A two-helix minibinder against a glyoxalase-related protein

The starting design was a 68-residue minibinder that laid two helices against the glyoxalase-related protein domain-containing protein from Falsihalocynthiibacter. All structures and outcomes described here were computed, and none was measured in an experiment.

Target sequence: MRAPRFSRDLNEKDREMSPEFPYLADLKKQAKAMRTTREISHSRALEEIAKRYGYRDWNTLVASAGPQPPVQVGQRVSGLYLQVPFSGKVLSLKSENAGLFRVNIEFDALIDVVIFDSFSNWKNRANKIINTNGVSVDRTTNGHPHMVVSL

Starting design: SELEEEYKKFKQFIKDFEKIFKAFMKERKESGNGDPEMDAFLTETFNTRKEAYEKKLKKMEEELKKLQ

In silico complex, binder last:
């Protein structure tokens, strides 16, 4: 029988999670997964996860977490891309800066992002940096956000 | 033909276009994230693009008639 490996990854920068640190939603998933293999309460699983990442307790970990993304990987979303309505699924998510997240969204169907009479520009996905409100930082010359995700 | 394939794809796109927009606007209102000024802007933009798409579809139908 092997004892659990004791985590000592104490982060001296308790105020902010690094870009490579899992989001709170991912940590909650780890806690839930822990409960499928161990007979412990939800709150105890969260405390164990906090200690694993080097924090005194779950509340301390949460207090040091930075802005959280407005969507999660695998989430079904709808929105506008280049003023064209879409529905789709979040393929990937990466923190760029505090409160800014790069998302890659796969559309359920191809959309035509141009309005020219003689040709089309079909897109099946988009990659944009969005804020916590789901609005891209990039805008057209007319002021439209390149992307707006419904939250 | 290439035109027929493009027409079928575009026709299906237009069919779904309005449904997806309506769902998006409904979600904004129900989530509390709506903004009357932004929503009016989005609706005006949608209506303008819808008209352009419908015109494009009619042009494709006319071109297909010439090939038949």
């Amino acid at each position: 029988m092997r004892a659990p490996r004791f985590s000592r990854d104490l982060n001296e920068k308790d105020r902010e999670m690094s870009p490579e640190f899992p989001y709170l939603a991912d940590l909650k998933k780890q806690a839930k997964a822990m409960r499928t293999t161990r007979e412990i309460s939800h709150s105890r699983a969260l405390e164990e996860i906090a200690k694993r990442y080097g924090y005194r307790d779950w509340n301390t970990l949460v207090a040091s977490a930075g802005p959280q993304p407005p969507v999660q990987v695998g989430q079904r979303v709808s929105g506008l891309y280049l003023q064209v309505p879409f529905s789709g699924k979040v393929l990937s998510l990466k923190s760029e800066n505090a409160g800014l997240f790069r998302v890659n969204i796969e559309f359920d169907a191809l959309i035509d992002v141009v309005i020219f009479d003689s040709f089309s520009n079909w897109k099946n996905r988009a990659n944009k940096i969005i804020n916590t409100n789901g609005v891209s930082v990039d805008r057209t010359t007319n002021g439209h956000p390149h992307m707006v995700v419904s939250l | 033909s290439e035109l027929e394939e493009e027409y079928k794809k575009f026709k299906q796109f237009i069919k779904d276009f309005e449904k997806i927009f309506k769902a998006f606007m409904k979600e904004r209102k129900e989530s509390g994230n709506g903004d009357p000024e932004m929503d009016a802007f989005l609706t005006e933009t949608f209506n303008t693009r819808k008209e352009a798409y419908e015109k494009k579809l009619k042009k494709m139908e006319e071109e297909l008639k010439k090939l038949q």

The binder's first helix presented a row of mostly aromatic side chains, Phe10, Phe13, Phe17, Ile20, Phe21 and Phe24, to a surface running from target Trp122 past Val84 and Pro85 to Leu80. The second helix made more polar contacts, with Arg49, Tyr53 and Lys56 hydrogen bonding to the backbone of target loops. Each variant was compared with the incumbent, the best design up to that point.

The first variant was E27L+K56V. Binder Glu27 had rested against target Ser150, while Lys56 formed a salt bridge with target Asp112, touched Asp117, and hydrogen bonded to Ser120 and the backbone of Phe116 and Phe119. Predicted affinity decreased sharply, and the binder could not be placed reliably. Valine has neither lysine's reach nor its charge, making position 56 the likelier cause, though the changes were not separated.

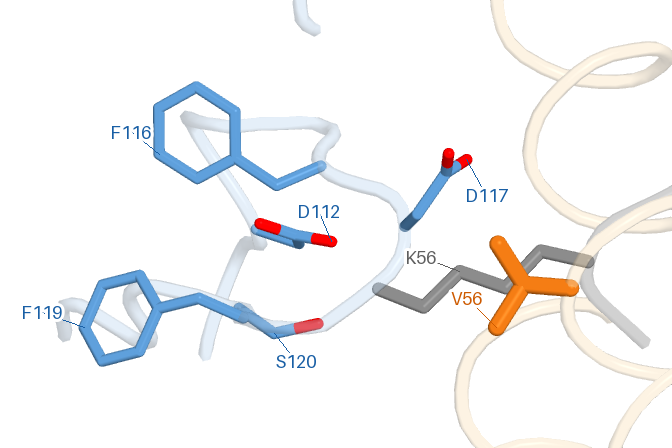
K56V beside target Asp112, Phe116, Asp117, Phe119 and Ser120, with the old side chain gray, the new one orange and target residues blue, as in all close-ups. Dashes in these pictures mark polar contacts in a single prediction; the text goes by what most predictions agree on, which may be fewer bonds.

F13D+I20F+F41E+Y53N altered both helices. On the target, Phe13 had touched Val84, Ile111, Asp112 and Trp122; Ile20, Pro85 and Phe86; and Phe41, His144. Tyr53 had met target Ile115 and bonded to the Asp112 backbone. The variant ranked lower, with an uncertain binding geometry. One plausible cost was placing a carboxylate in a largely nonpolar site next to target Asp112.

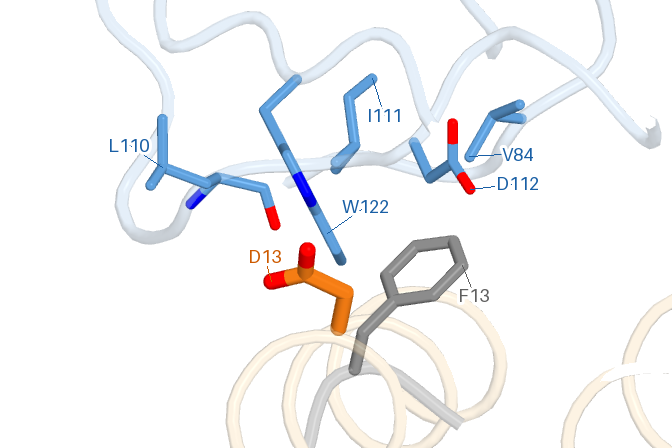
F13D, overlaid on the earlier pose, among target Val84, Ile111, Asp112 and Trp122.

F21Y added a hydroxyl to a ring that lay against target Leu80 and Pro85. This change was predicted to impair binding, and no dependable model of the complex emerged. The hydroxyl may have been crowded or left without a hydrogen-bond partner among these nonpolar neighbours.

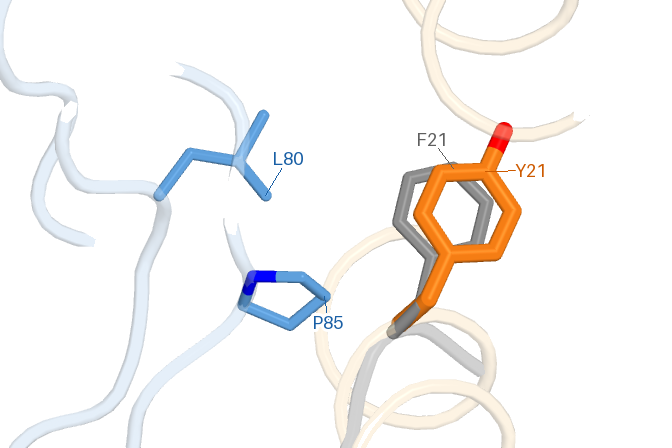
F21Y with target Leu80 and Pro85.

L42Y+R49I+Y53N+K56R fell entirely within the second helix. Leu42 had touched target Leu80, and Arg49 had bonded to the backbone of target Leu82 while lying along Gln83, Val84 and Ile115. Tyr53 and Lys56 had both engaged target Asp112. The variant ranked much lower, and its position on the target was unresolved. Disturbing the helix's backbone hydrogen bonds together probably contributed.

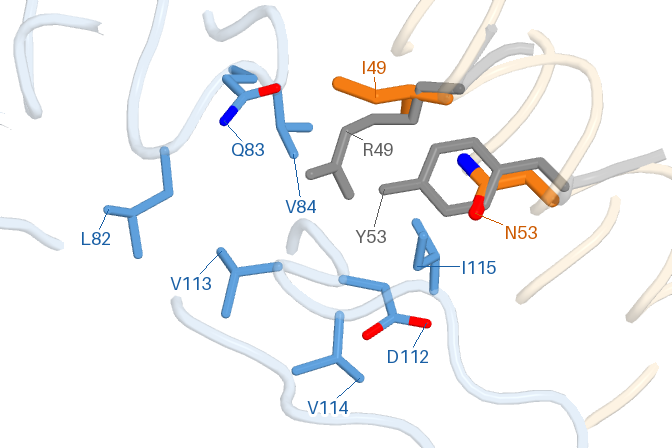
R49I and Y53N, overlaid on the earlier pose, near target Leu82, Gln83, Asp112 and Ile115.

E6D+F41G shortened Glu6, which hydrogen bonded to target Ser120 and Trp122, and removed the Phe41 ring from target His144. Predicted affinity was essentially unchanged, and the starting design remained the incumbent. Neither new residue held a lasting contact, and binder Glu27 lost its contact with target Ser150. These interactions appeared dispensable in this design.

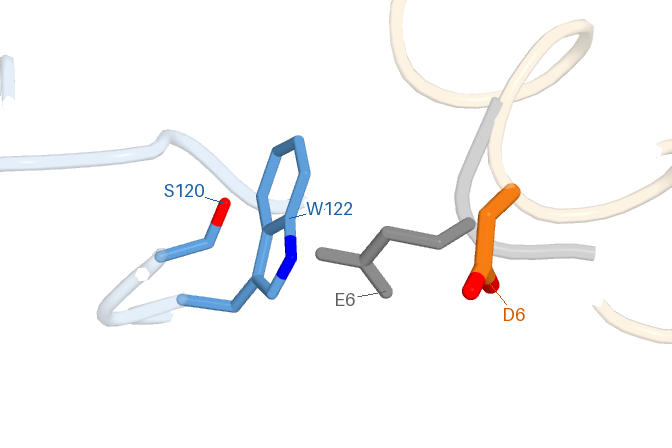
E6D with target Ser120 and Trp122.

F13I+F41S replaced the ring between target Val84 and Trp122 and the ring on target His144. Predicted affinity decreased, leaving no trustworthy placement. Because losing Phe41 had just been tolerated, F13I was the stronger suspect: isoleucine is nonpolar, but may not span the site as a flat ring does.

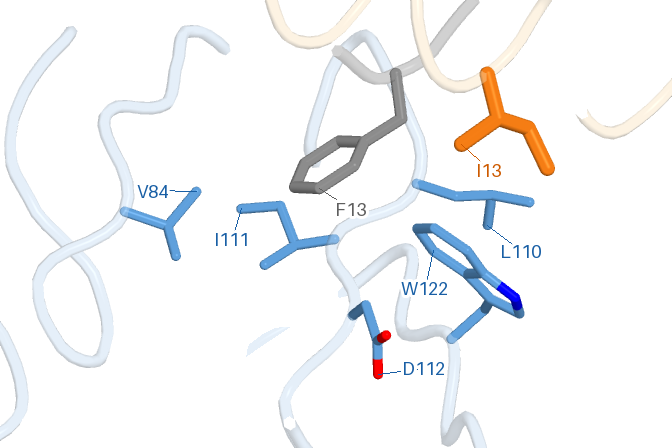
F13I among target Val84, Ile111, Asp112 and Trp122.

In F10W+F13N+F17V+R49F, Phe10 had touched target Asp112 and Trp122, Phe13 and Phe17 had shared target Val84, and Arg49 had bonded to the target Leu82 backbone. The combination was predicted to impair binding, and the docking was unreliable. Reduced nonpolar coverage of target Val84 and the loss of arginine's hydrogen-bond donors were both possible causes.

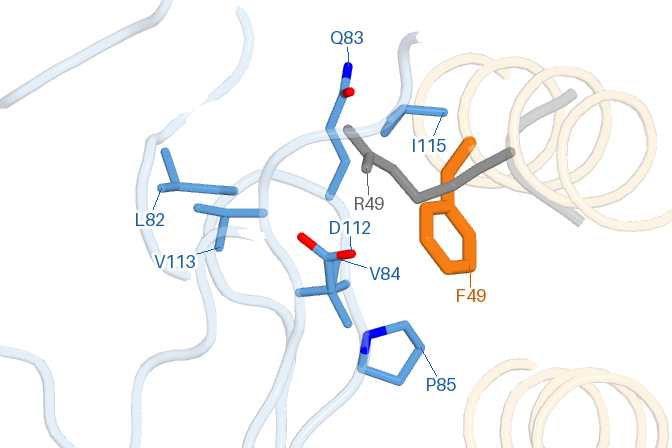
R49F near target Leu82, Gln83, Val84 and Ile115.

I20F+T45S enlarged the residue on target Pro85 and Phe86 and took a methyl group from the one on target Gln83. The variant ranked far lower, with no well-defined bound arrangement. Phenylalanine may have been too bulky for position 20, although a contribution from the serine could not be excluded.

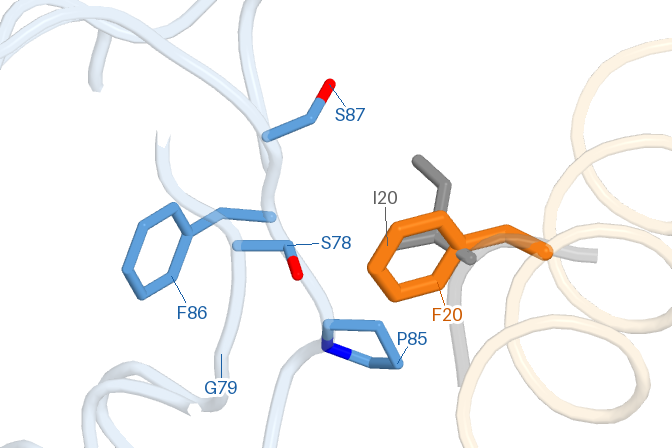
I20F near target Pro85 and Phe86.

E2K+F10M reversed the charge of Glu2, which had no regular target contact, and replaced the ring touching target Asp112 and Trp122. Predicted affinity increased substantially, and this variant became the incumbent. Met10 kept the contact with target Trp122, while Lys2 stayed off the interface. Binder Lys55 gained a salt bridge to target Asp117, Lys56 bonded to the target Val114 backbone, and Tyr53 settled against target Asp112, though Glu27 drew back from target Ser150. Flexible methionine may have let the second helix seat more closely, but the charge reversal could also have helped.

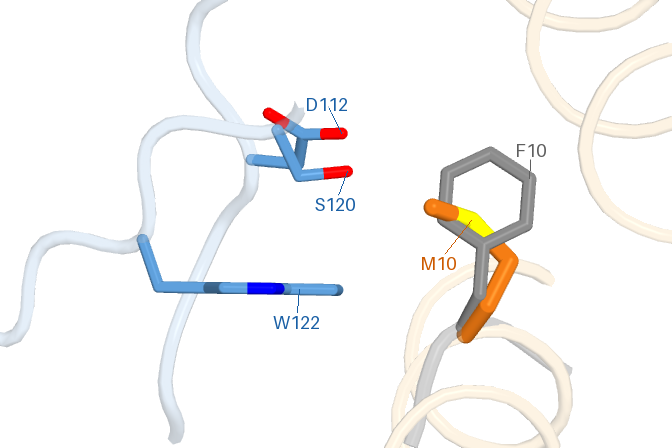
F10M with target Asp112, Ser120 and Trp122.

F17W+I20T+M38V+F41G was built on this new incumbent. Phe17 had touched target Val84 and Pro85, Ile20 target Pro85 and Phe86, and Phe41 target His144; Met38 had no persistent partner. A large decrease in predicted affinity followed, and the complex was poorly defined. Threonine's hydroxyl may have suited the nonpolar patch badly, but no single change could be blamed.

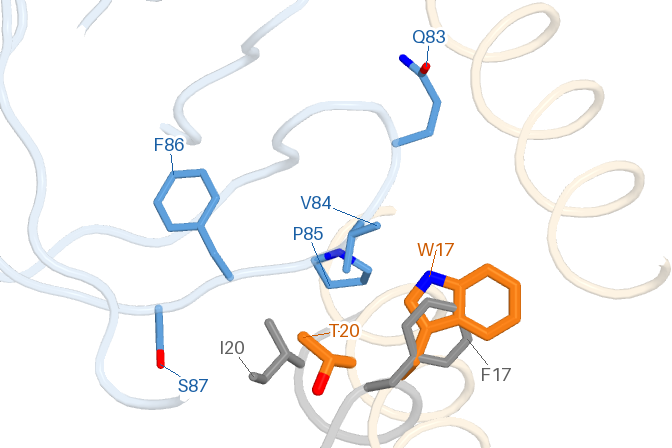
I20T and F17W near target Val84, Pro85 and Phe86.

F24P+K56Q replaced the ring covering target Gly79, Leu80 and Ser150, along with the lysine paired with target Asp112 and its loop. The pair was predicted to impair binding severely, and no credible placement was found. Proline could have distorted the first helix as well as uncovering the target, and neutral glutamine cannot form a salt bridge.

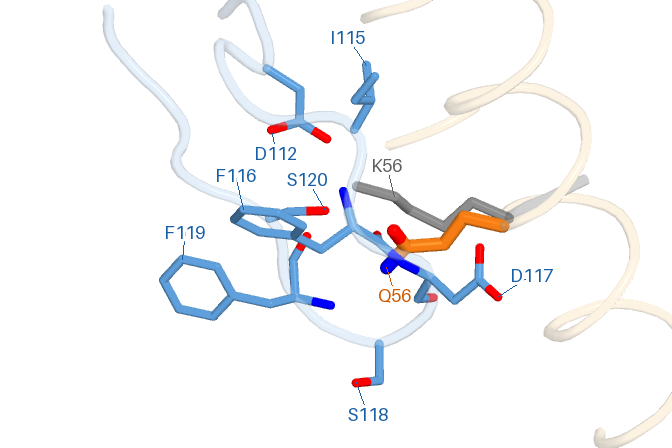
K56Q, overlaid on the earlier pose, near target Asp112, Phe116, Asp117 and Ser120.

E6I exchanged the glutamate that hydrogen bonded to target Trp122 for a nonpolar residue. It ranked much lower. Ile6 made no sustained contact, yet neither had Asp6 in the earlier, tolerated variant, so the lost bond alone did not explain the result. The position may prefer an acidic residue, or may have mattered more in this incumbent.

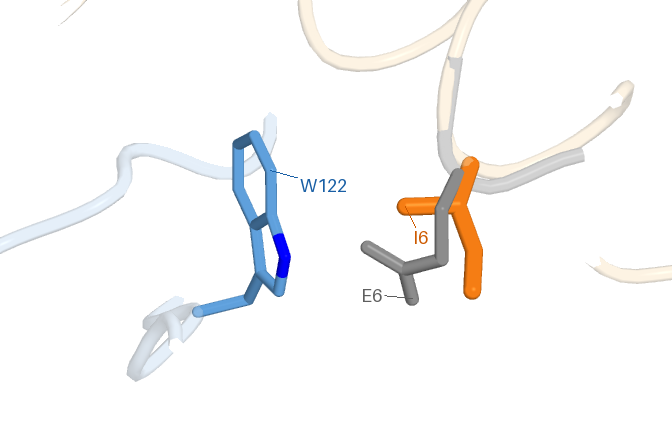
E6I with target Trp122.

K9W put a large ring where lysine had lain against target Trp122. Predicted affinity decreased markedly. Trp9 did reach target Leu110 and Trp122, and new contacts appeared elsewhere, including a bond from binder Arg49 to the target Asp112 backbone. However, binder Glu6 and Met10 lost target Trp122, and Phe13 lost target Val84. The added bulk seemed to displace its neighbours.

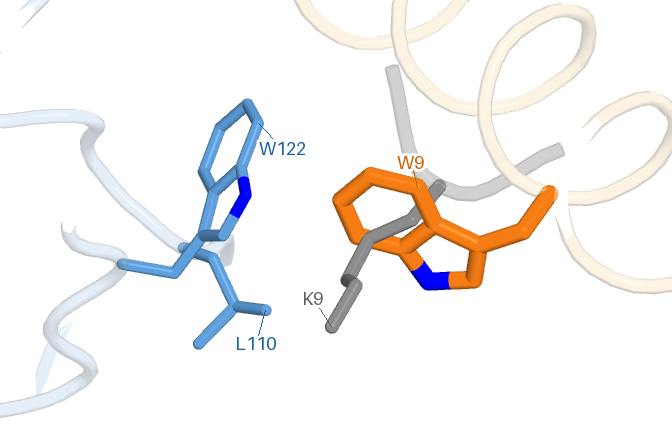
K9W with target Leu110 and Trp122.

F24H+S31R changed the ring on target Gly79, Leu80 and Ser150, plus a serine with no stable contact. The variant ranked far below the incumbent. His24 only grazed target Ser150, and Arg31 only brushed target Leu151. The smaller, more polar histidine probably failed to cover the strand as phenylalanine had.

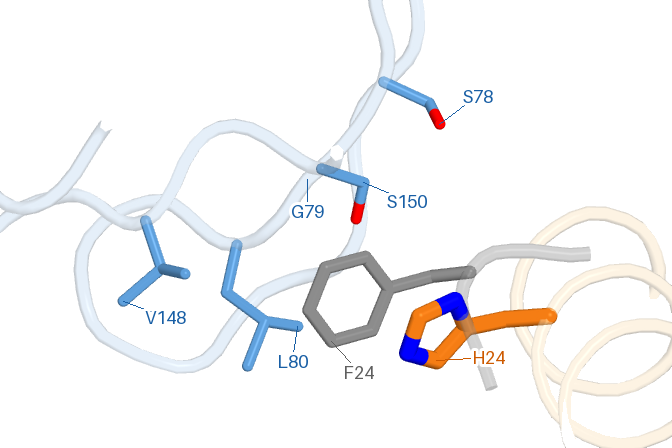
F24H near target Gly79, Leu80, Val148 and Ser150.

E6D+K9E+F13I+F21T changed three residues that had touched target Trp122, together with Phe21, which lay on target Pro85. These changes were predicted to impair binding strongly, and the binder's location became uncertain. Removing the rings at positions 13 and 21 was a likely cost, consistent with the earlier variants there.

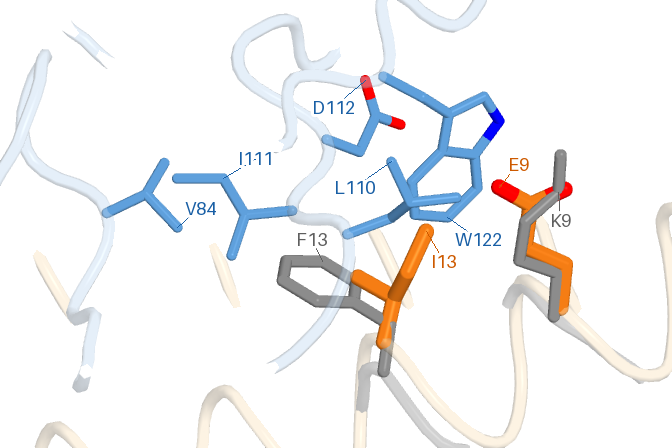
F13I and K9E, overlaid on the earlier pose, near target Val84, Asp112 and Trp122.

A23E introduced a charge at a position that did not engage the target. The variant ranked about level with the incumbent and was not carried forward. Glu23 also stayed clear, presumably facing solvent, and a new hydrogen bond from binder Glu27 to target Ser78 brought no evident gain.

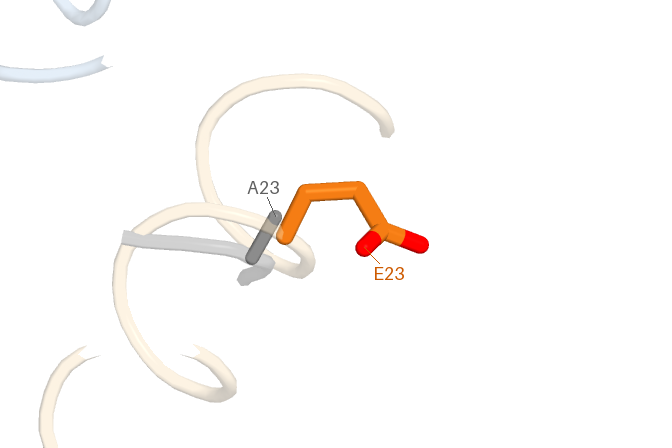
A23E, with no target residue close enough to be drawn.

In E27V+L42D+R49Y+Y53R, Glu27 and Leu42 had made only glancing contacts with target Ser150 and Leu80, respectively, whereas Arg49 and Tyr53 had bonded to the target backbone and flanked target Ile115. Predicted affinity decreased steeply, without a reliable structure. Swapping arginine and tyrosine probably misplaced their hydrogen-bond donors, and aspartate near target Leu80 may have added a penalty.

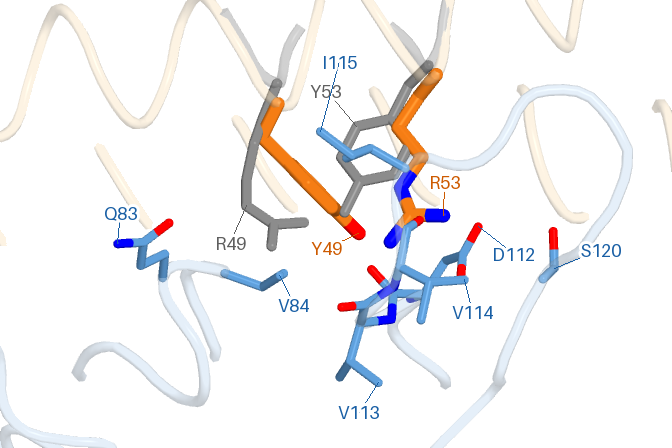
R49Y and Y53R, overlaid on the earlier pose, near target Gln83, Val84, Asp112 and Ile115.

T45P placed proline in the second helix, where threonine had touched target Gln83. It was predicted to improve binding and became the incumbent. Pro45 contacted both target Gln83 and His144. Binder Phe41 reached target Gly143, Leu42 reached target Val148, and Glu27 bonded to target Ser78, although Phe17 lost target Val84. Proline usually disrupts helices, but here a slight bend may have brought this segment closer to the target.

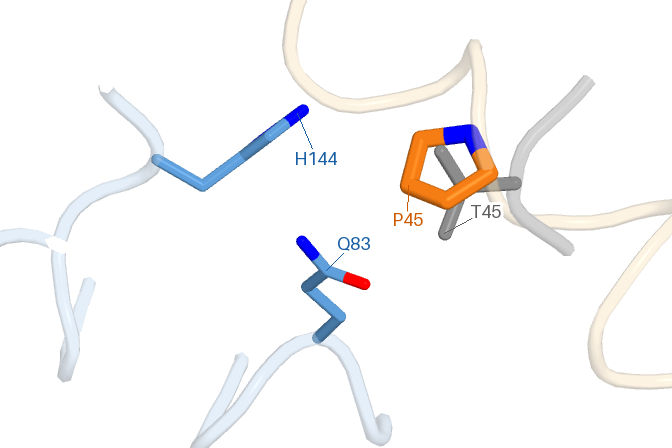
T45P with target Gln83 and His144.

F17W+I20V+E27A+F46V followed on the Pro45 design. Phe17 had touched target Pro85, Ile20 target Pro85 and Phe86, and Glu27 had bonded to target Ser78 and Ser150; Phe46 lacked a consistent contact. The variant ranked higher and was retained. Trp17 regained target Val84, Val20 kept isoleucine's partners, and Val46 met target Leu80 and Gln83. Ala27 gave up its hydrogen bonds, and binder Lys55 lost its salt bridge. Closer nonpolar packing probably outweighed these losses, though no change was isolated. Since Trp17 had also appeared in a much lower-ranked variant, any benefit from it depended on context.

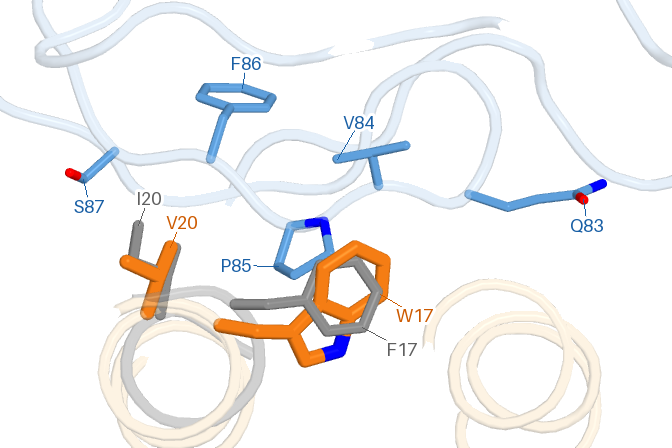
I20V and F17W near target Val84, Pro85 and Phe86.

The best design overall thus carried E2K+F10M+F17W+I20V+E27A+T45P+F46V. It ranked far higher than the starting design, and its interface was predicted with confidence.

Final design: SKLEEEYKKMKQFIKDWEKVFKAFMKARKESGNGDPEMDAFLTEPVNTRKEAYEKKLKKMEEELKKLQ

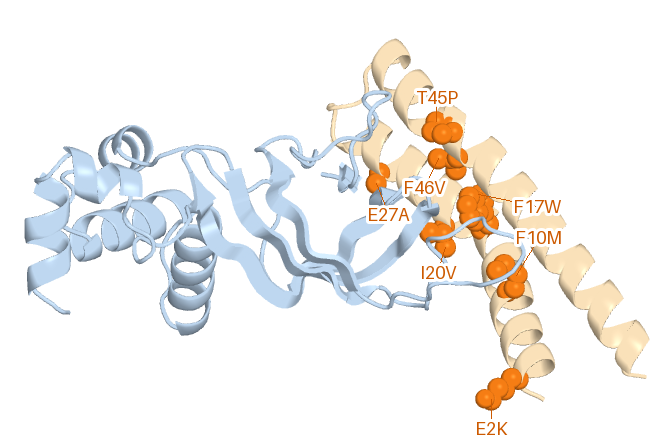
The final complex, with the target pale blue, the binder pale orange and side chains that differ from the start as orange spheres.

For this target, the predictions favored a nonpolar first-helix face: phenylalanine at binder position 13 between target Val84 and Trp122, at 21 on target Pro85, and at 24 over target Gly79 and Leu80. The best design completed that face with flexible methionine at 10, a large aromatic residue at 17 and a compact aliphatic one at 20. On the second helix, they favored proline at 45 beside target Gln83 and His144, accompanied by valine at 46. They also favored keeping Arg49, Tyr53 and Lys56 to hydrogen bond to the target's loop backbone, with the lysine pairing with target Asp112, although these residues were only ever changed in combinations.

The predictions disfavored isoleucine at binder position 6, tryptophan at 9 and a hydroxyl on the ring at 21, each tested alone. Less directly, they argued against smaller or polar residues at 13 and 24, and bulky or polar ones at 20. Position 23 tolerated a charge, and the side-chain contacts at 27 and 41 appeared dispensable in the designs where their loss was tolerated.